# Editing a minibinder against an SRPBCC family protein

The target is an SRPBCC family protein from Actinomycetota.

Target sequence: MAEFTNEILIDAPAREVWAVVGAAERQAEWFPGMVSSTVEDGIRTIGTAAGGFLLEKILSVDHEQMRFEYTITGPLQFEHHLGSLQVESEGGSSRVSYRQEIRPEALTYALRAATGDALFGLKDLVETGTYSRGFQPANGG

Starting binder sequence: SEDALFKLIDFMIEFTYLLMKGKFDDAIKLAKEFVKKYPNLLPFVKDFLKSMIRVIENEDDDYKFGEVDNDDVIDAIEKALELLDEIEENQ

Here is the predicted structure of the unmutated complex.
Amino acid sequence: MAEFTNEILIDAPAREVWAVVGAAERQAEWFPGMVSSTVEDGIRTIGTAAGGFLLEKILSVDHEQMRFEYTITGPLQFEHHLGSLQVESEGGSSRVSYRQEIRPEALTYALRAATGDALFGLKDLVETGTYSRGFQPANGG
Amino acid sequence: SEDALFKLIDFMIEFTYLLMKGKFDDAIKLAKEFVKKYPNLLPFVKDFLKSMIRVIENEDDDYKFGEVDNDDVIDAIEKALELLDEIEENQ
Repeated sequence: MAEFTNEILIDAPAREVWAVVGAAERQAEWFPGMVSSTVEDGIRTIGTAAGGFLLEKILSVDHEQMRFEYTITGPLQFEHHLGSLQVESEGGSSRVSYRQEIRPEALTYALRAATGDALFGLKDLVETGTYSRGFQPANGG
Repeated sequence: SEDALFKLIDFMIEFTYLLMKGKFDDAIKLAKEFVKKYPNLLPFVKDFLKSMIRVIENEDDDYKFGEVDNDDVIDAIEKALELLDEIEENQ
């Protein structure tokens, strides 16, 4: 099983970062290739830049620990997936850890790159307020 | 469309496994045939290929991409990218 964690330091208080990270519907503001994120009854529907959508179950949103976990449930079936976001205070700044588990292992490379890019997008969004999407196709139209 | 997402995911899986097995010419051919069949997905394929290089280059010295030399994998991906750039220019 492939698993990885990307981390980034964001120059903002942890609660400001968590206001974004802990709001699952806001992930489309900073995760590349995610064009929409809507949540109803613990189910998240993600629209993708390639077209189509993914359904996810929100496993937990722990506001005290600043931890968010979710899993893709369909309609495309992965053998396994778990996404975990953790925000921690580090002095006047924050550390964000984004862990993924995915099978088949071949998907690790796209997801690992997207997750890393997402953390830079989150940093830009929180620190400057000027990030719309991390992912843009080479041909926009 | 959901079909386009399915096709892209299937491509990413198959391309990656071909590289892990050292079947570089087959992987390059797959990428060429895929983007010719699905030209609207060319930007996503290019981004995926660039992402693979970035991930492989930023790993620890102990990281191995399948049973092959990481430098050979990166070279194959770069050749695929050059081919896709040519396809894009000569549409």

All structures and binding effects here are computed rather than measured.

## The N-terminus and the target's F53 strand

Does E2R/L8P give the binder better affinity than the starting design has? No, predicted affinity is far poorer. Binder E2, in the N-terminal loop, hydrogen-bonds to the backbone of target F53, while binder L8 only grazes target A50. The candidate has no reliable pose to inspect, though proline may well disrupt helix 1. The start remains the working design.

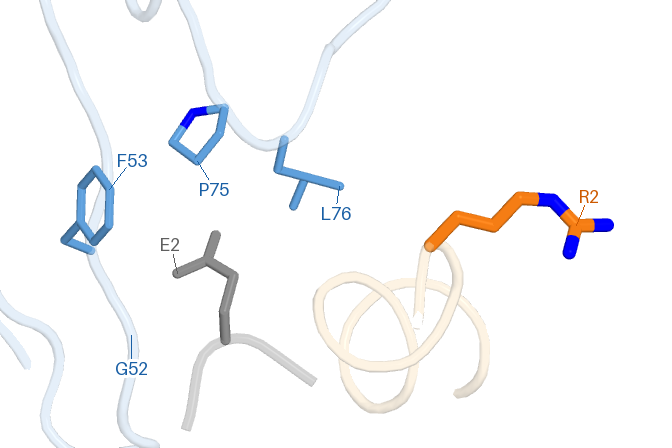
E2R laid onto the earlier pose near target F53 and P75, with the old side chain gray, the new one orange and target residues blue. Each close-up shows one of several predicted models, with close polar atoms joined by dashes; the text follows the consensus of the predictions, so the two can differ.

If E2L/F48W/E88Y were the only difference from the working design, would binding remain the same? No, it is predicted to decrease. Leucine at position 2 rests against target F53 and P75 but loses the backbone hydrogen bond, a plausible cost. In helix 3, W48 meets target A110 as phenylalanine did, and position 88 in helix 4 stays off the target. The edits are dropped.

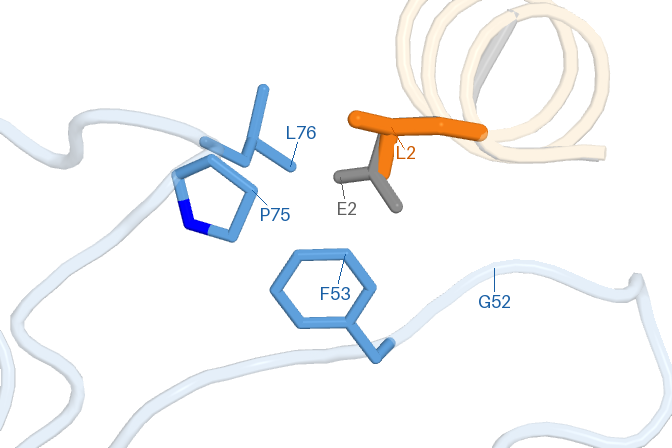
E2L beside target G52, F53, P75 and L76.

Which tag fits E2N/I9L/F44E: better, worse or tie? Worse, by prediction. Binder N2 keeps the bond to target F53, but the pose shifts, and leucine at position 9 in helix 1 touches only target L76, where isoleucine also reached L107. Binder E44 in helix 3 puts a charge against target A49 and A50 in place of an aromatic ring. Either nonpolar site could account for the loss, and the working design stands.

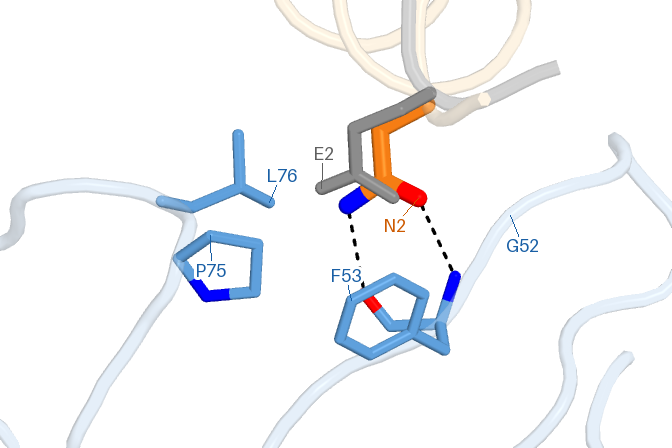
E2N beside target G52, F53, P75 and L76.

Is L5Q/I9V/E59A worse at binding than the working design? Yes, it is predicted to be worse. Binder L5 in helix 1 only brushes the target, whereas Q5 hydrogen-bonds to target T48 and the F53 backbone. However, the shorter V9 misses target L107, and A59 in helix 3 gives up a salt bridge to target R112. These losses seem to outweigh the new bonds, so nothing is kept.

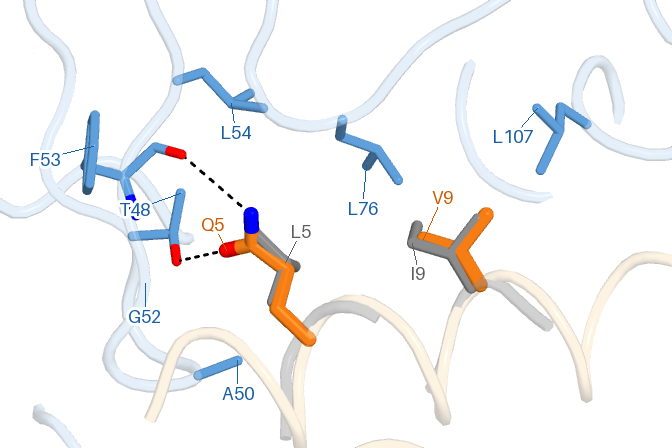
L5Q and I9V among target T48, F53, L76 and L107.

## Helix 3 and the target's helix and loops

Say we engineer L5Q/V55E/E88L into the binder: gain, loss or no real change? A large predicted loss, with no dependable pose. Binder V55 in helix 3 normally sits against target Y109, R112 and A113, and partly burying a carboxylate there is probably costly. Position 88 starts away from the target, but neither it nor L5Q can be judged separately. The candidate is set aside.

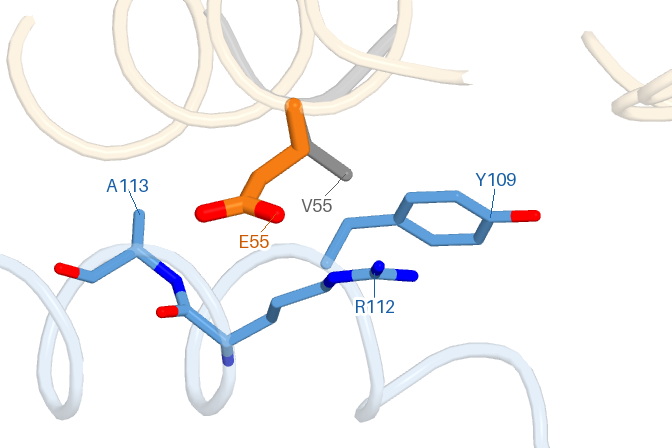
V55E laid onto the earlier pose near target Y109, R112 and A113.

Does F44L/D47R improve on the working design's affinity? No, predicted affinity is poorer. Binder L44 still covers target A49 and A50 and adds F135. Binder D47 scarcely touches the target, whereas R47 lies against target P32, forms a salt bridge with D117 and hydrogen-bonds to the G134 backbone. These contacts look favorable and do not explain the result. Neither edit is kept.

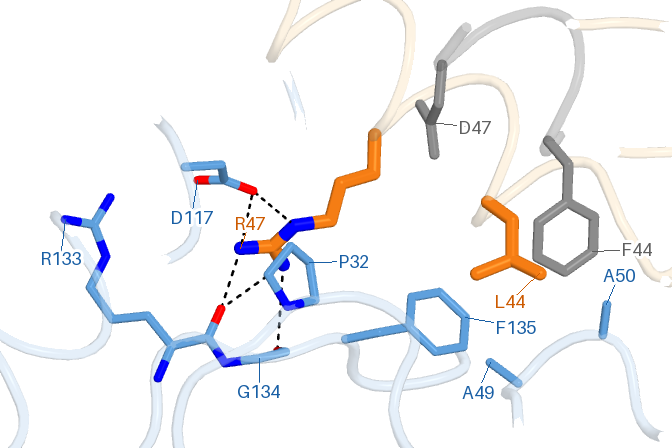
D47R and F44L near target P32, A49, A50, D117, G134 and F135.

With L5M/F44L/E59R as the only difference, would binding stay the same? No, it is predicted to fall sharply, and the model finds no trustworthy pose. Binder R59 would replace the salt bridge to target R112 with two facing positive charges. That is a likely cause, though the nonpolar swaps at positions 5 and 44 may contribute. The working design is unchanged.

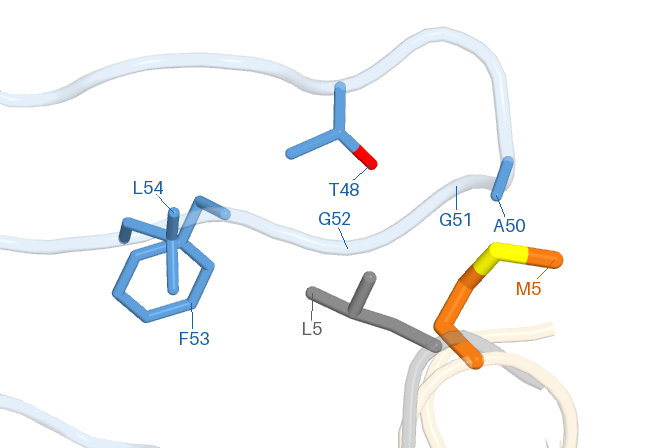
L5M laid onto the earlier pose near target T48, A50, F53 and L54.

## Helix 1 and the surface around target L107 and Y109

Is S1F/I13T best tagged better, worse or tie? Worse, in the model. Binder I13 in helix 1 nestles against target P104, A106 and L107, and the smaller, polar threonine only skims the latter two. Binder F1 finds no lasting contact where serine lightly touched the target. The pose shifts and binder E2 loses its bond to target F53. Poorer nonpolar coverage may be part of the cost, and both edits are dropped.

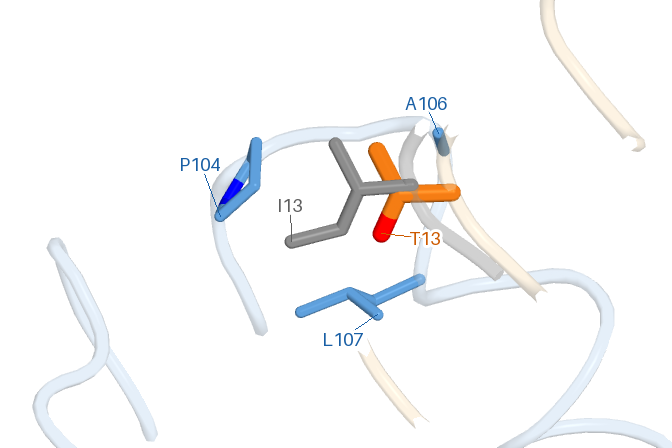
I13T against target P104, A106 and L107.

Does S1P/I13L bind worse than the working design? Yes, the prediction is worse. Binder L13 holds target L107 but lets go of P104 and A106, suggesting that shape matters here as well as hydrophobicity. Binder P1 only brushes target G51 and G52, and the bond from binder E2 to target F53 again disappears, so either edit could be responsible. The start is still the working design.

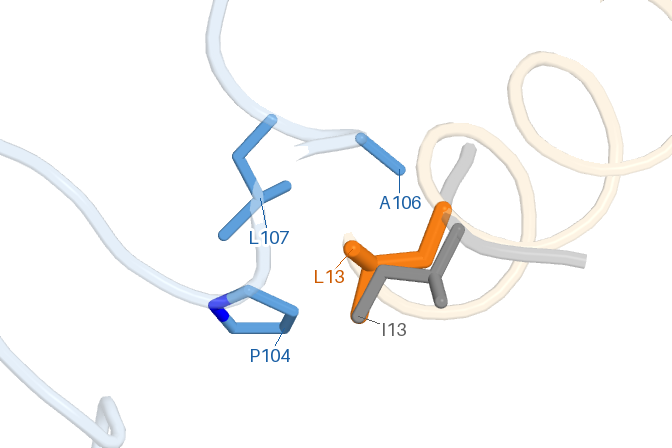
I13L against target P104, A106 and L107.

Suppose we introduce M20D/F48Y: gain, loss or no real change? A predicted gain. Binder M20 in helix 1 has no steady partner, but D20 touches and hydrogen-bonds to target Y109. Binder Y48 trades phenylalanine's contact with target A110 for A113 and a bond to the Y109 backbone. As the pose shifts, binder T16 also bonds to that backbone, while T16 and Y17 leave target A106. Polar anchoring around target Y109 probably helps, and this candidate becomes the working design.

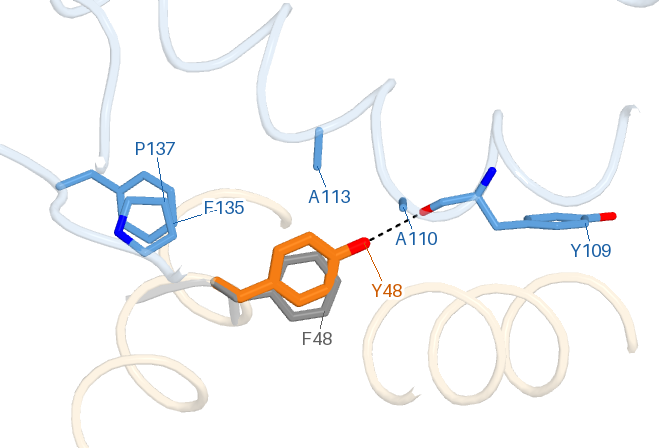
F48Y near target Y109, A110 and A113, with the old binder laid onto the new pose.

## The rim of the interface

Does E2S/F44A/D47K give better affinity than the working design has? No, predicted affinity is about equal. Binder S2 keeps the bond to target F53 but not the contacts with G52 and P75. Binder A44 gives up phenylalanine's hold on target A49, A50, P137 and A138, and K47 meets target P32 instead of F135 and P137. The shifted pose may compensate, since binder L5 reaches target L54 and binder R54 pairs with target D124. The working design stays.

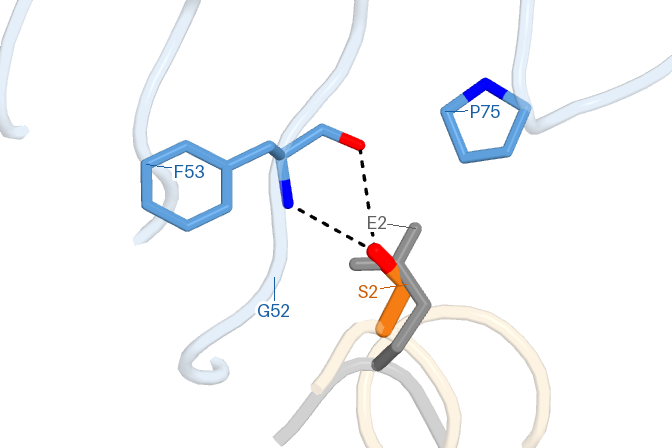
E2S beside target G52, F53 and P75.

If N58Y/D61E were the only difference, would binding remain the same? No, it is predicted to increase. In helix 3, binder N58 touches target F120 and bonds to the E7 backbone, whereas Y58 lays its ring against target I8 and F120. In the following loop, E61 abandons aspartate's bonds to target N6 and E7. Binder E59 now bonds to target N6, and binder D62's backbone to target R112. Covering nonpolar surface plausibly outweighs the lost bonds, and both edits join the working design.

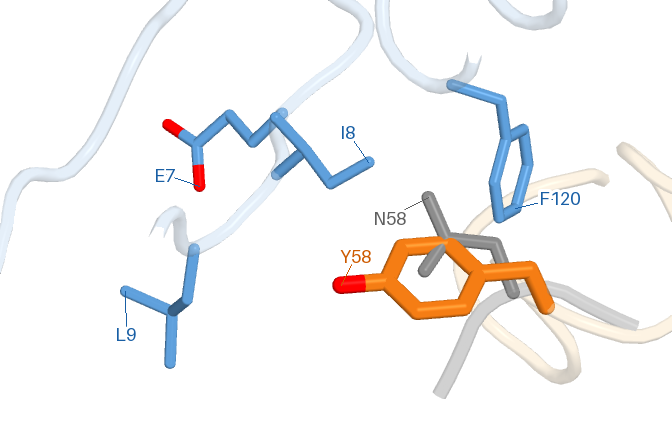
N58Y near target E7, I8, L9 and F120.

Which tag suits E2D/D62I: better, worse or tie? Worse, as computed. Binder D2 keeps the bond to target F53 but no longer touches G52 or P75, and I62 preserves the backbone bond to target R112. Elsewhere, binder I13 slips off target A106 and L107, and binder E59 loses target N6. These indirect losses may matter more than the local changes. Neither edit is kept.

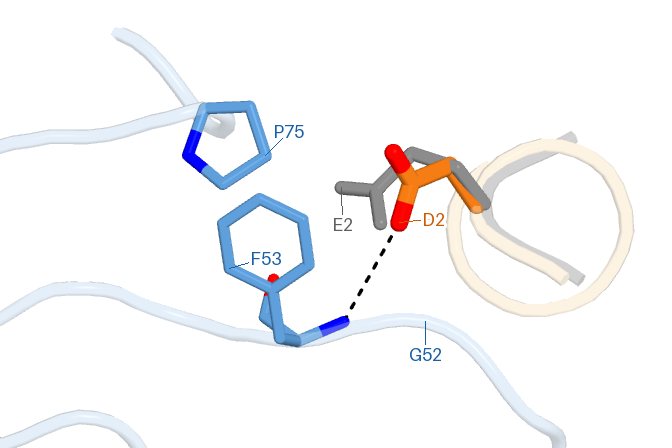
E2D beside target G52, F53 and P75.

## The face of the target helix

Is M12Q/L30F/Y63F a worse binder than the working design? Yes, it is predicted to be worse. Binder M12 in helix 1 rests on target A110, which the polar glutamine hardly reaches. Position 30 in helix 2 stays clear of the target, and loop residue F63 meets target R112 as tyrosine did. Binder I13 loses target A106 and L107, and binder T16 its bond to target Y109, suggesting a loosened helix 1. The edits are dropped.

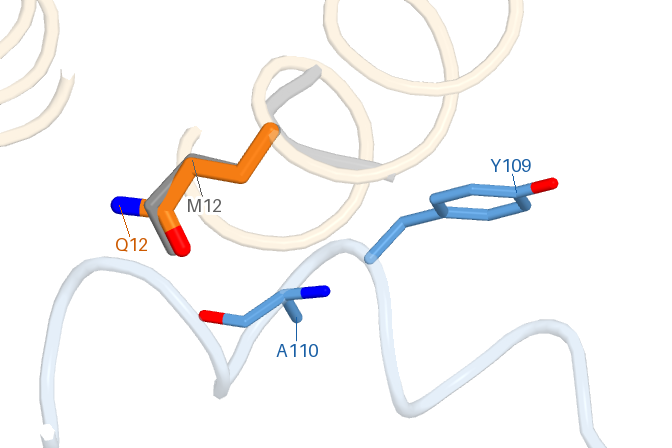
M12Q beside target Y109 and A110.

Say we build in M12V/T16Y/E59D: gain, loss or no real change? A predicted loss. Binder V12 only grazes target A110, and Y16 touches target Y109 without threonine's backbone hydrogen bond. Binder D59 keeps glutamate's charge but is apparently too short to hold target N6 and R112. Each edit weakens a contact, so none can be singled out. The working design stands.

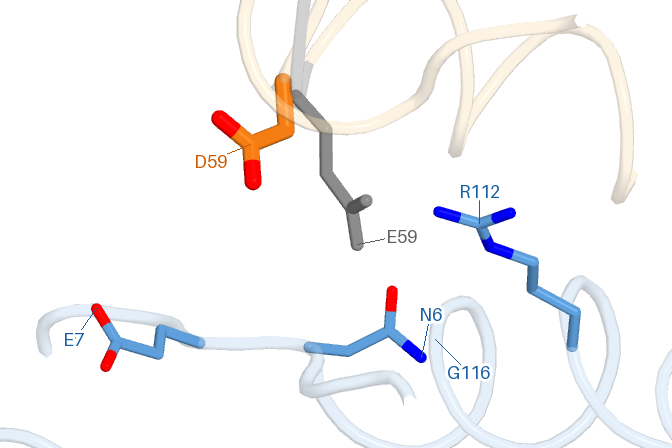
E59D near target N6, E7, R112 and G116.

Does E2K/I13Y/V55I raise affinity above the working design's? No, predicted affinity is far poorer. Binder K2 loses the bond to target F53, and the bulky Y13 exchanges target L107 and A110 for Y109. Binder V55 fits against target A113, G116 and D117, whereas I55 meets G116 and F120. The larger side chains may fit poorly against such small target residues, and all three edits are discarded.

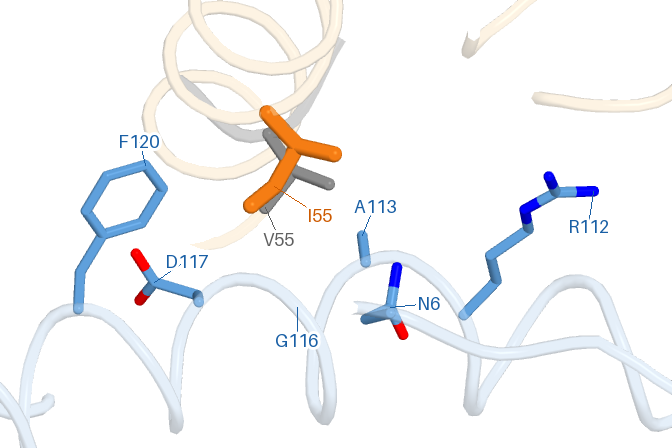
V55I near target A113, G116, D117 and F120.

With only R54K/V55A changed, would binding hold steady? No, it is predicted to drop steeply. In helix 3, binder K54 retains arginine's salt bridge to target D117 and its contact with F120. Binder A55, however, scarcely reaches target A113 and leaves G116 and D117. Lost packing at position 55 is the likelier cause, though it is not tested alone. The working design is retained.

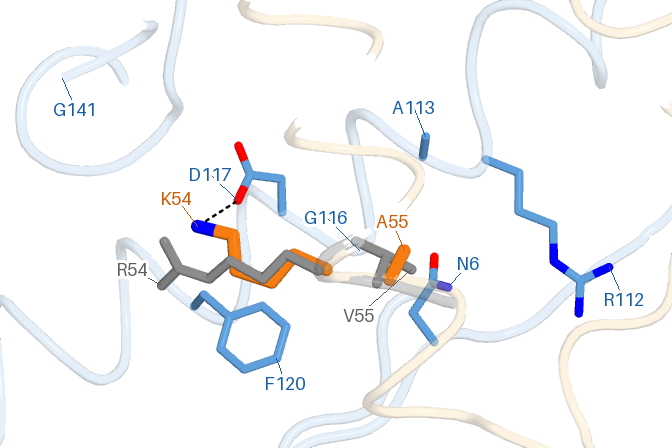
R54K and V55A near target A113, G116, D117 and F120.

How would you tag E2N/Y48F/S51A: better, worse or tie? Better, by prediction. Binder N2 keeps the bond to target F53. Binder F48 gives up the bond to target Y109 and returns to A110, while A51 in helix 3 touches target D117 without serine's hydrogen bond. Binder I9 regains target L107, and binder F65 and G66 engage target Y109, although binder T16 loses its bond there. Improved packing and alanine's preference for helices may both help. The edits are carried forward together.

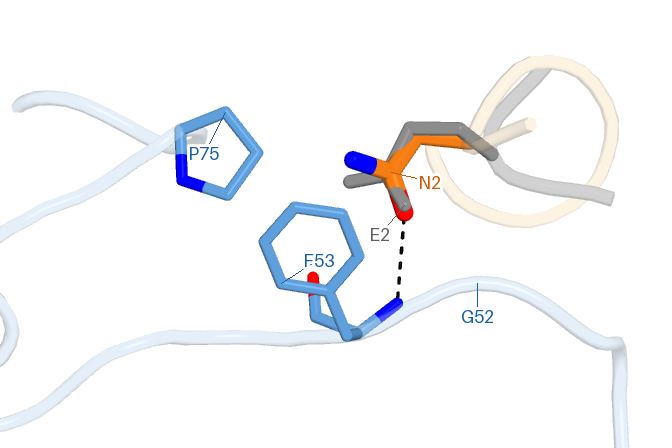
E2N beside target G52, F53 and P75.

## The whole interface

This last candidate is the best overall, with a confidently modelled interface and far better predicted binding than the start. It carries E2N/M20D/S51A/N58Y/D61E, with position 48 back at phenylalanine.

Final binder sequence: SNDALFKLIDFMIEFTYLLDKGKFDDAIKLAKEFVKKYPNLLPFVKDFLKAMIRVIEYEDEDYKFGEVDNDDVIDAIEKALELLDEIEENQ

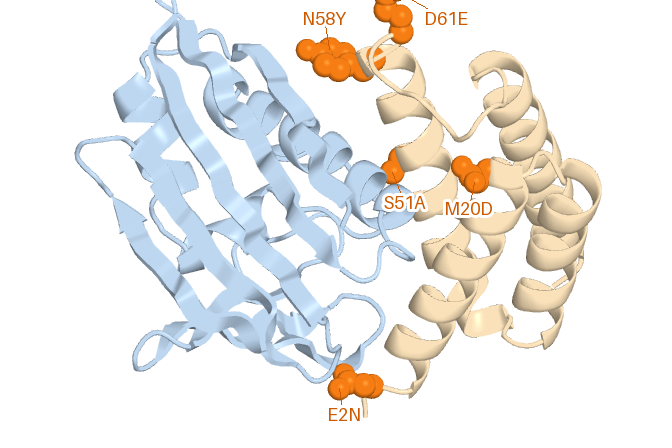
The final complex, with the target pale blue, the binder pale orange and side chains that differ from the start as orange spheres.

Because every candidate combines edits, the preferences at single positions are inferences. The predictions favor a nonpolar face on binder helix 1: L5 on target T48 and L54, F6 and I9 around L76, I13 on A106 and L107, and M12 on A110. In helix 3, they favor F48 on target A110, M52 on A113, a small residue at 51, valine at 55 and an aromatic ring at 58 against F120. Binder F44 appears more dispensable.

Around this packing, they favor polar partners with suitable reach: a residue at binder position 2 that bonds to the target F53 backbone, T16 and D20 against target Y109, a positive charge at 54 for target D117, and glutamate at 59 for target R112 and N6.

They argue against proline within helix 1, a positive charge at 2, and replacing I9, M12, I13 or E59. Binder V55 looks especially sensitive, since candidates with a smaller, larger or charged residue there are all predicted to bind far worse. Extra hydrogen bonds and salt bridges do not by themselves improve the predictions, which appear to reward close fit above all.